The target was a lipoprotein from Myxococcota, with the sequence: MKRALLFAAVLAGCGDDAPTTIDAAPAADGNMIDAAPPRELISETRNLAVGELAEGIMTGGPDDLALIHLEAPVSEMDWNIHGHPDGTTVVVYEELNKMTVDYPYTPSAQGDWFLLVRNSGPTNMAVKIQVGLYGNMQWQWQE

The starting design was a 63-residue minibinder: KKELTPEETEKQLKDRIENIKKTVEKYKKKAKLSKENPYIYELLKKFYRNAKKELKELLKSLQ

Structure prediction before any mutation:
Amino acid sequence: MKRALLFAAVLAGCGDDAPTTIDAAPAADGNMIDAAPPRELISETRNLAVGELAEGIMTGGPDDLALIHLEAPVSEMDWNIHGHPDGTTVVVYEELNKMTVDYPYTPSAQGDWFLLVRNSGPTNMAVKIQVGLYGNMQWQWQE
Amino acid sequence: KKELTPEETEKQLKDRIENIKKTVEKYKKKAKLSKENPYIYELLKKFYRNAKKELKELLKSLQ
């Protein structure tokens, strides 16, 4: 079976093999949370219509960490982290056309930093949004 | 939908690898300062290895 499909389902690809090489020591590589449990785990599945987005606020600073795991059924998910340090939007980091994301985020300064996930494809799709919070990072969904 | 060229997709993945590397190095330094940071450091190294593996697979698919 093609490993790419299992890569797209990163949550299911975790934790079954003995260590071998640096690149092939994947015991918990499919799940960002299982080796270092977070202080709080945000985990929701959102049904996104075409062009619809989900957004959450990560309130934290340089000593905090969010381990972001996103999963879509096809490579048609866009996501970014942005903030409004002076009232204007500043994109911290962005990726387009993703099926699976594992991204560790530490803010450069204390503040509100927004995780945005958007369905950029032609059909409705369900996306899984998981965020592991470490340090004093706080989370709030933006309705 | 904005479609990325293969070159843009490669750049996006290389950018992710670089950002993860910076975070790994931050937590490598913090691991020497507290017991909880070694667990985070090890997990971040796995994220780094997975991103590099994804890049290898992307580059192979472009040949």
């Amino acid at each position: 079976m093609k490993r790419a499909l299992l890569f797209a389902a990163v949550l299911a690809g975790c934790g079954d093999d003995a260590p071998t090489t640096i690149d092939a020591a994947p015991a918990a590589d499919g799940n960002m949370i299982d080796a270092a449990p977070p202080r709080e785990l945000i985990s929701e599945t959102r049904n996104l219509a075409v062009g619809e987005l989900a957004e959450g606020i990560m309130t934290g600073g340089p000593d905090d960490l969010a381990l972001i795991h996103l999963e879509a059924p096809v490579s048609e998910m866009d996501w970014n982290i942005h903030g409004h340090p002076d009232g204007t939007t500043v994109v911290v980091y962005e990726e387009l056309n993703k099926m699976t994301v594992d991204y560790p985020y530490t803010p450069s300064a204390q503040g509100d930093w927004f995780l945005l996930v958007r369905n950029s494809g032609p059909t409705n799709m369900a996306v899984k949004i998981q965020v592991g919070l470490y340090g004093n990072m706080q989370w709030q969904w933006q309705e | 939908k904005k479609e990325l060229t293969p070159e843009e997709t490669e750049k996006q993945l290389k950018d992710r690898i670089e950002n993860i590397k910076k975070t790994v190095e931050k937590y490598k330094k913090k691991a020497k300062l507290s017991k909880e940071n070694p667990y985070i450091y090890e997990l971040l190294k796995k994220f780094y290895r997975n991103a590099k593996k994804e890049l290898k697979e992307l580059l192979k698919s472009l040949q």

The site lay mainly on the target's strands. The binder's N-terminal loop sat beside target L96 and N97, helix 1 ran past target Y93, E95 and Y103, and helix 2 covered a hydrophobic patch of target L67, P104 and Y134. Target E76, E95 and K98 supplied charged partners. All structures were models, and every effect on binding came from a computed interface score rather than an experiment.

The first candidate, F to L at position 47, ranked far worse than the starting design. Binder F47, in helix 2, had rested against target L67, D102 and P104, and the variant could not be placed with confidence. Leucine kept the hydrophobic character, so side-chain shape probably mattered here.

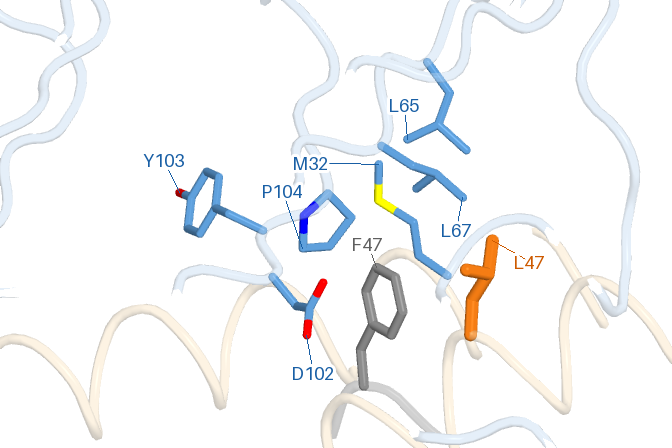
F to L at position 47, overlaid on the earlier pose, with the old side chain gray, the new one orange and target residues including L67, D102 and P104 blue. Each close-up shows one of several predicted models, with close polar atoms joined by dashes; the text goes by what most predictions agree on, which may be fewer bonds.

Combining N to D at position 19 with L to I at position 43 was predicted to be very harmful. Binder N19 had touched target Y103, and binder L43 had touched target L67. No reliable pose emerged, and either the new charge or the altered branching could have been responsible.

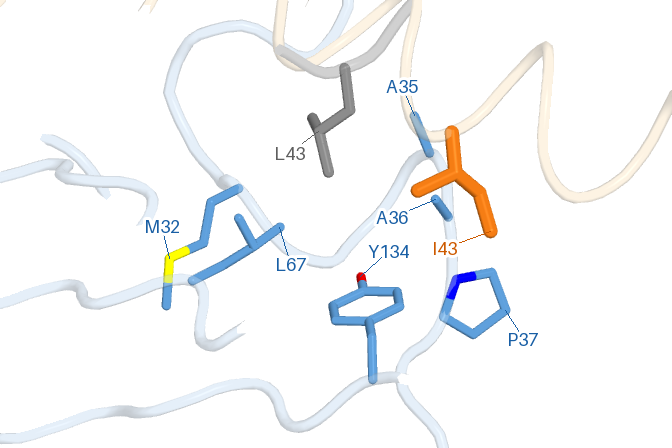
L to I at position 43, overlaid on the earlier pose near target A36, L67 and Y134.

The substitution I to E at position 40 was far inferior by the score. Binder I40 had lain against target Y134, and the variant found no convincing placement. Holding a carboxylate against that ring would presumably have cost hydration with little in return.

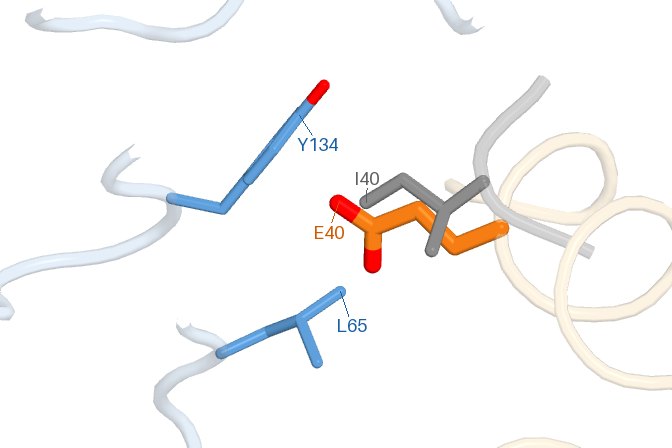
I to E at position 40, with target L65 and Y134.

Next came L to Q at position 4 with F to Y at position 47, which ranked far below the starting design. Binder L4 had met target L96, while binder F47 had covered target L67 and P104. Both substitutions brought polar groups to largely nonpolar contacts, but the pose was uncertain and their effects could not be separated.

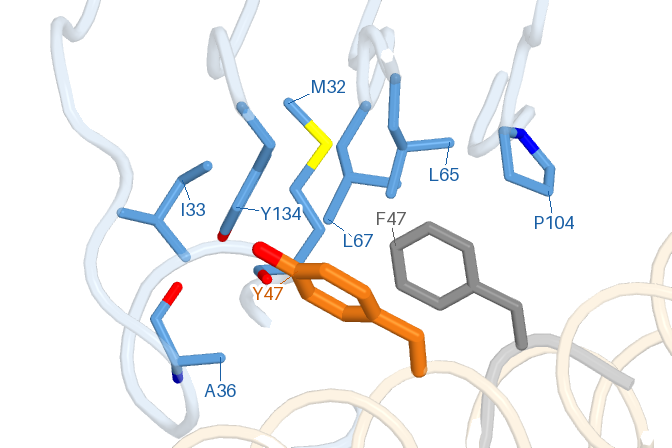
F to Y at position 47, overlaid on the earlier pose near target L67, P104 and Y134.

Changing Y to K at position 27 was predicted to be harmful. The binder's tyrosine, in helix 1, had leaned on target L65, and the lysine variant had no dependable pose. A flexible, charged chain was probably a poor replacement for the broad ring, even with target D63 and D64 nearby.

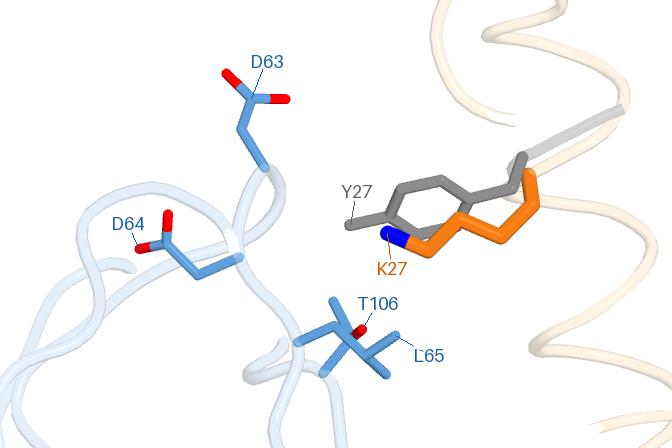
Y to K at position 27, with target D63, D64, L65 and T106.

With F to V at position 47, the candidate ranked far better and became the current lead. Valine only grazed target L67, D102 and P104, where phenylalanine had packed. The binder shifted, and its R16 gained a hydrogen bond to the backbone of target D102 while giving up packing against target E95. A short side chain may have let the helices settle in a way that the longer leucine and the rings did not.

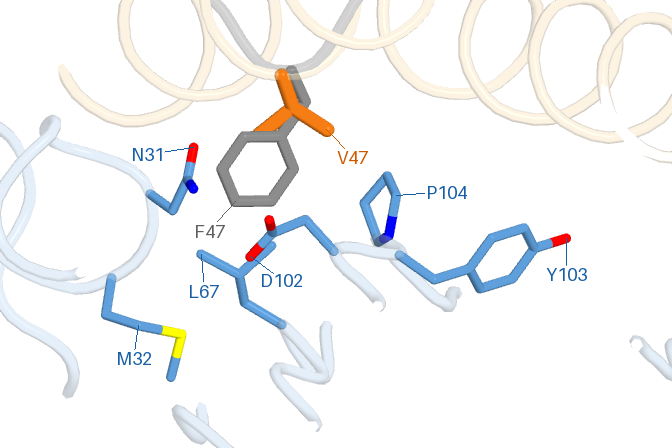
F to V at position 47, with target M32, L67, D102 and P104.

On that background, R to Q at position 16 plus E to R at position 54 was far inferior by the score. Binder R16 had formed a salt bridge with target E95, and binder E54 another with target K98. The pair removed both and put a positive charge where the target's lysine had found a partner, plausibly explaining why no trustworthy pose was obtained.

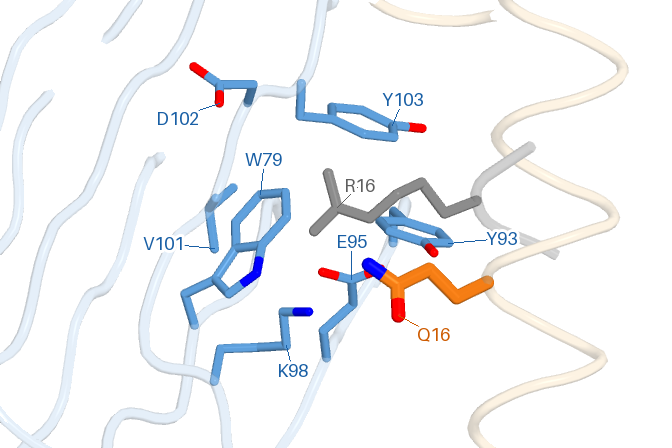
R to Q at position 16, overlaid on the earlier pose near target Y93, E95, K98 and Y103.

The substitution E to Y at position 3 was predicted to be helpful, and it joined V47 in the current lead. Binder E3, in the N-terminal loop, had hardly reached target N97, whereas tyrosine lay against target E76 and hydrogen-bonded to it. The pose moved, costing the contacts of binder K1 with target S120 and binder K2 with target L96. The new interaction, perhaps aided by removing an acid near target E76, apparently outweighed them.

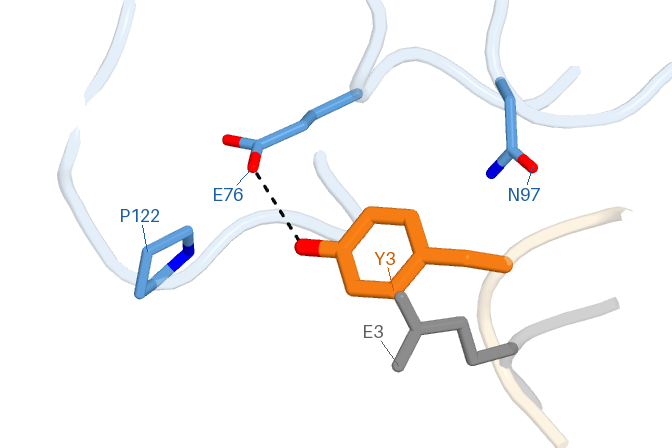
E to Y at position 3, with target E76, N97 and P122.

A candidate carrying K to Q at position 26 ranked worse. Binder K26 had hydrogen-bonded to the backbone of target P62 and touched target T106; glutamine made no lasting contact. In the shifted pose, binder R16 lost its bond to target D102 and binder N19 left target Y93, suggesting that the lysine had helped position helix 1.

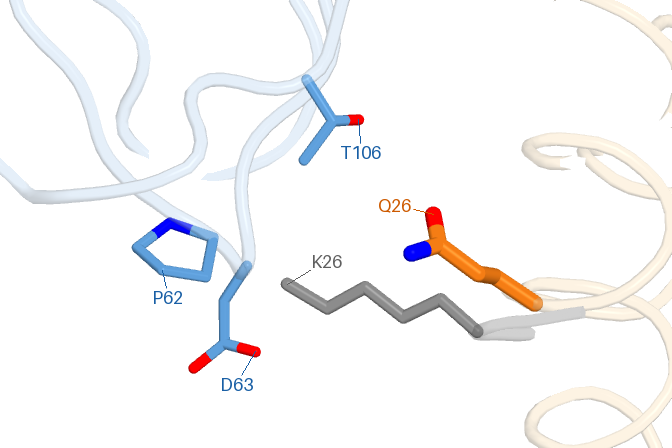
K to Q at position 26, with target P62, D63 and T106.

Taken alone, R to Q at position 16 was inferior by the score. Glutamine kept the backbone hydrogen bond with target Y93 and the packing on target Y103, but it exchanged the salt bridge to target E95 for a neutral hydrogen bond and no longer bonded to target D102. Binder Y27 also slipped off target L65. Arginine's charge and reach seemed worth its proximity to target K98.

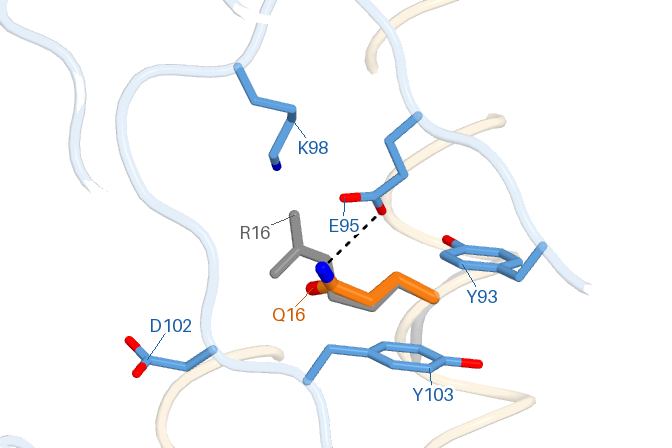
R to Q at position 16, with the old binder overlaid on the new pose near target E95, D102 and Y103.

Together, Y to F at position 27 and P to A at position 38 were superior by the score, and both entered the current lead. The binder's ring moved from target L65 to target T106, while position 38, in helix 2, had no steady target contact before or after. As the pose adjusted, binder E36 bonded to the backbone of target G135, binder L43 reached target Y134, and binder K1 regained target S120. Alanine may have altered the local helix geometry, though this pair alone could not apportion the credit.

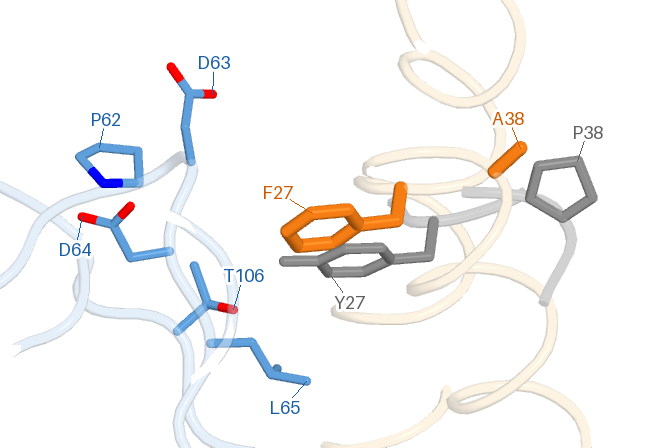
Y to F at position 27 and P to A at position 38, with target P62, L65 and T106.

The reversal, F to Y at position 27, was predicted to be harmless but brought no gain, so the current lead kept F27. The ring returned from target T106 to target L65. Because either ring served about equally with binder A38 present, the preceding gain probably came from replacing the proline.

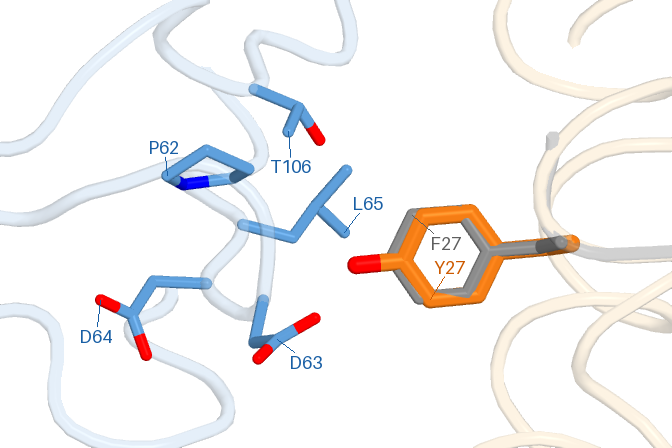
F to Y at position 27, with the old binder overlaid on the new pose near target L65 and T106.

The candidate with F to D at position 27 ranked far worse. It lacked the ring that had touched target T106 and could not be docked reliably. Repulsion from target D63 and D64 may have contributed, but lysine had also fared poorly here, so loss of the ring was the likely common cause.

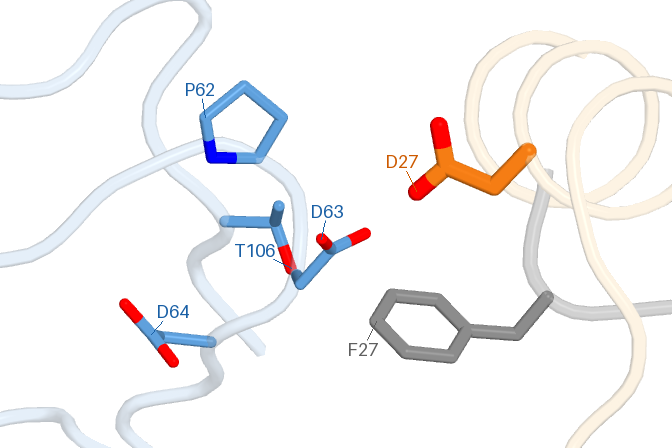
F to D at position 27, overlaid on the earlier pose near target D63, D64 and T106.

Pairing K to V at position 1 with N to F at position 19 was predicted to be harmful. Binder V1 touched target S120 and G121 but lacked lysine's salt bridge to target E76 and its bond to the backbone of target S120. Binder F19 still met target Y93 and Y103, without asparagine's hydrogen bond to the latter. Either loss of polar contacts could have explained the decline.

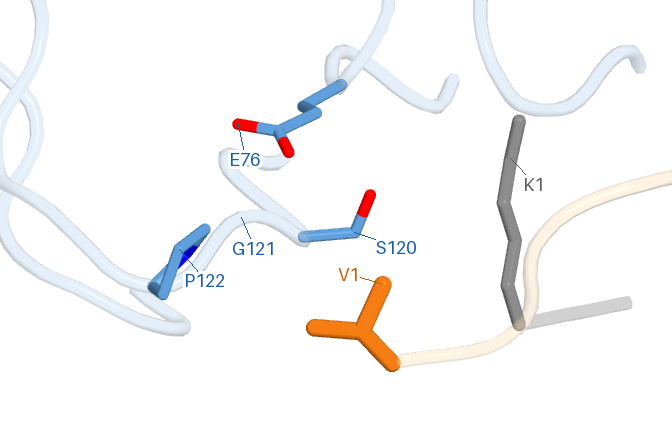
K to V at position 1, with target E76, S120 and G121.

Changing K to N at position 46 left the ranking about the same, and the substitution was not kept. Binder K46, in helix 2, had only brushed target M32, and asparagine found no persistent partner. Although binder F27 picked up target L65, position 46 itself appeared to contribute little.

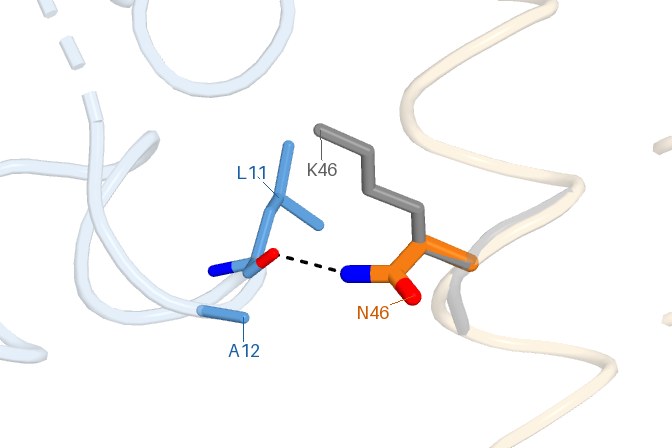
K to N at position 46, with the old binder overlaid on the new pose near target L11 and A12.

The combination of Y to T at position 39 and L to W at position 43 was inferior by the score. Binder T39 kept the contact with target A36 and added A35. Binder W43 retained target L67 but traded target A36 and Y134 for I33 and A35. The pose shifted and some contacts formed elsewhere, but binder E36 lost its bond to target G135 and binder V47 left target P104. Tryptophan's bulk may have displaced helix 2, though neither substitution was tested alone.

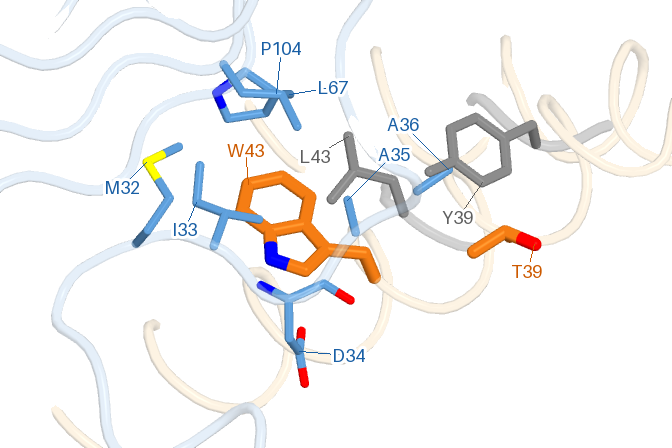
Y to T at position 39 and L to W at position 43, with target I33, A35, A36 and L67.

With L to Q at position 43 and L to H at position 44, the candidate ranked far worse. Binder L43 had contacted target A36, L67 and Y134, and binder L44 had covered target P104. The placement became uncertain, as might be expected when polar side chains faced a hydrophobic patch.

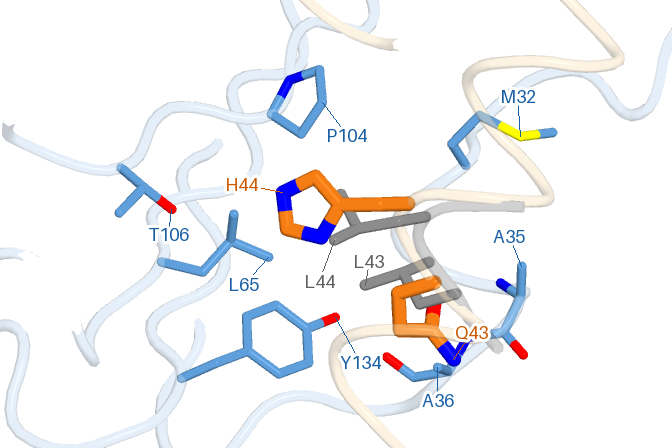
L to Q at position 43 and L to H at position 44, overlaid on the earlier pose near target A36, P104 and Y134.

The substitution Q to R at position 12 was predicted to be very harmful. Binder Q12, in helix 1, had lain against target E95 and bonded to the backbone of target L96. Arginine instead made a backbone hydrogen bond with target Y93, and no salt bridge to target E95 appeared. Binder K1 gained contacts, but binder L4 lost its backbone bond to target N97, and binder N19 and F27 each lost packing. The longer side chain seemed to disturb the fit well beyond its own position.

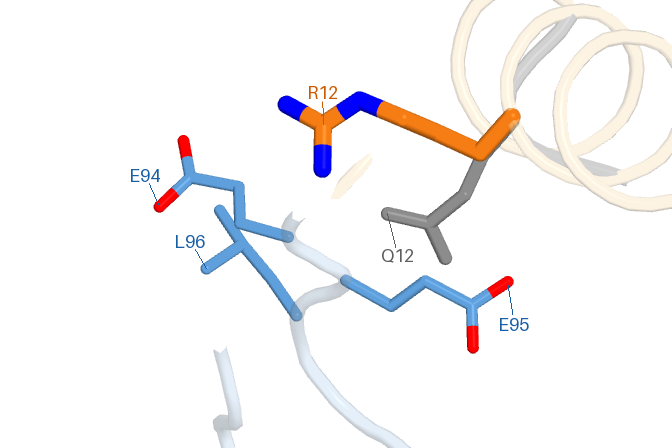
Q to R at position 12, with the old binder overlaid on the new pose near target E94, E95 and L96.

A candidate with L to I at position 4 was roughly level with the current lead and was not carried forward. Isoleucine preserved both the contact with target L96 and the backbone bond to target N97, with some contacts gained and lost elsewhere. This loop position apparently accepted either aliphatic shape.

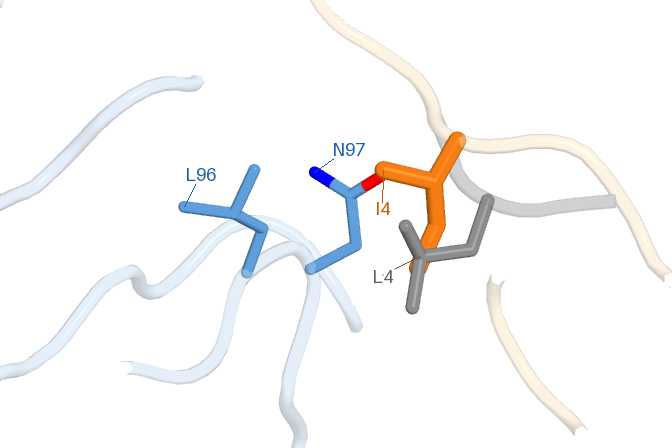
L to I at position 4, with target L96 and N97.

The best design overall carried E to Y at position 3, Y to F at position 27, P to A at position 38 and F to V at position 47. It ranked far better than the start and had a confidently predicted interface. Its sequence was: KKYLTPEETEKQLKDRIENIKKTVEKFKKKAKLSKENAYIYELLKKVYRNAKKELKELLKSLQ

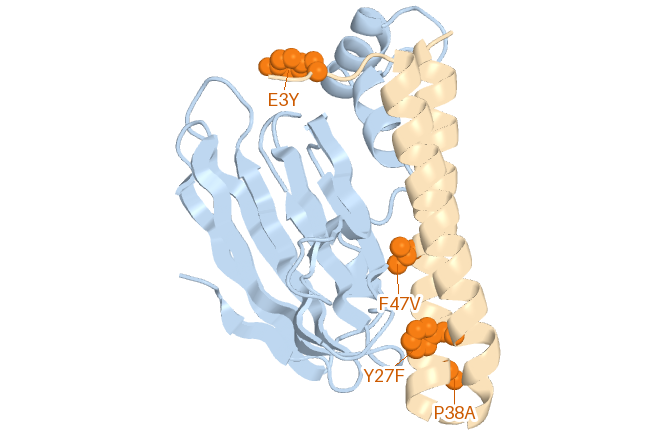
The whole final complex, with the target pale blue, the binder pale orange and the side chains that differ from the start as orange spheres.

The predictions favored a binder that matched the target's polar groups at one end of the site and its hydrophobic patch at the other. In the binder's loop, that meant K1 and Y3 beside target E76, and leucine or isoleucine at position 4 against target L96. In helix 1 it meant Q12 at the backbone of target L96, R16 paired with target E95, N19 against target Y103, lysine at 26 and an aromatic ring at 27. In helix 2 the preference was for alanine over proline at 38, moderately sized hydrophobic residues at 40, 43 and 44 over target L67, P104 and Y134, a compact valine at 47, and E54 opposite target K98. The case for binder positions 1, 19, 43, 44 and 54 rested on contacts and paired substitutions, so it was less certain.

The predictions disfavored charge at binder position 27, an acid at 40, arginine at 12, leucine or phenylalanine in place of valine at 47, and glutamine in place of the basic residues at 16 and 26. More packing by a single side chain was no sure guide, since the largest predicted gain came from a smaller residue that touched the target less.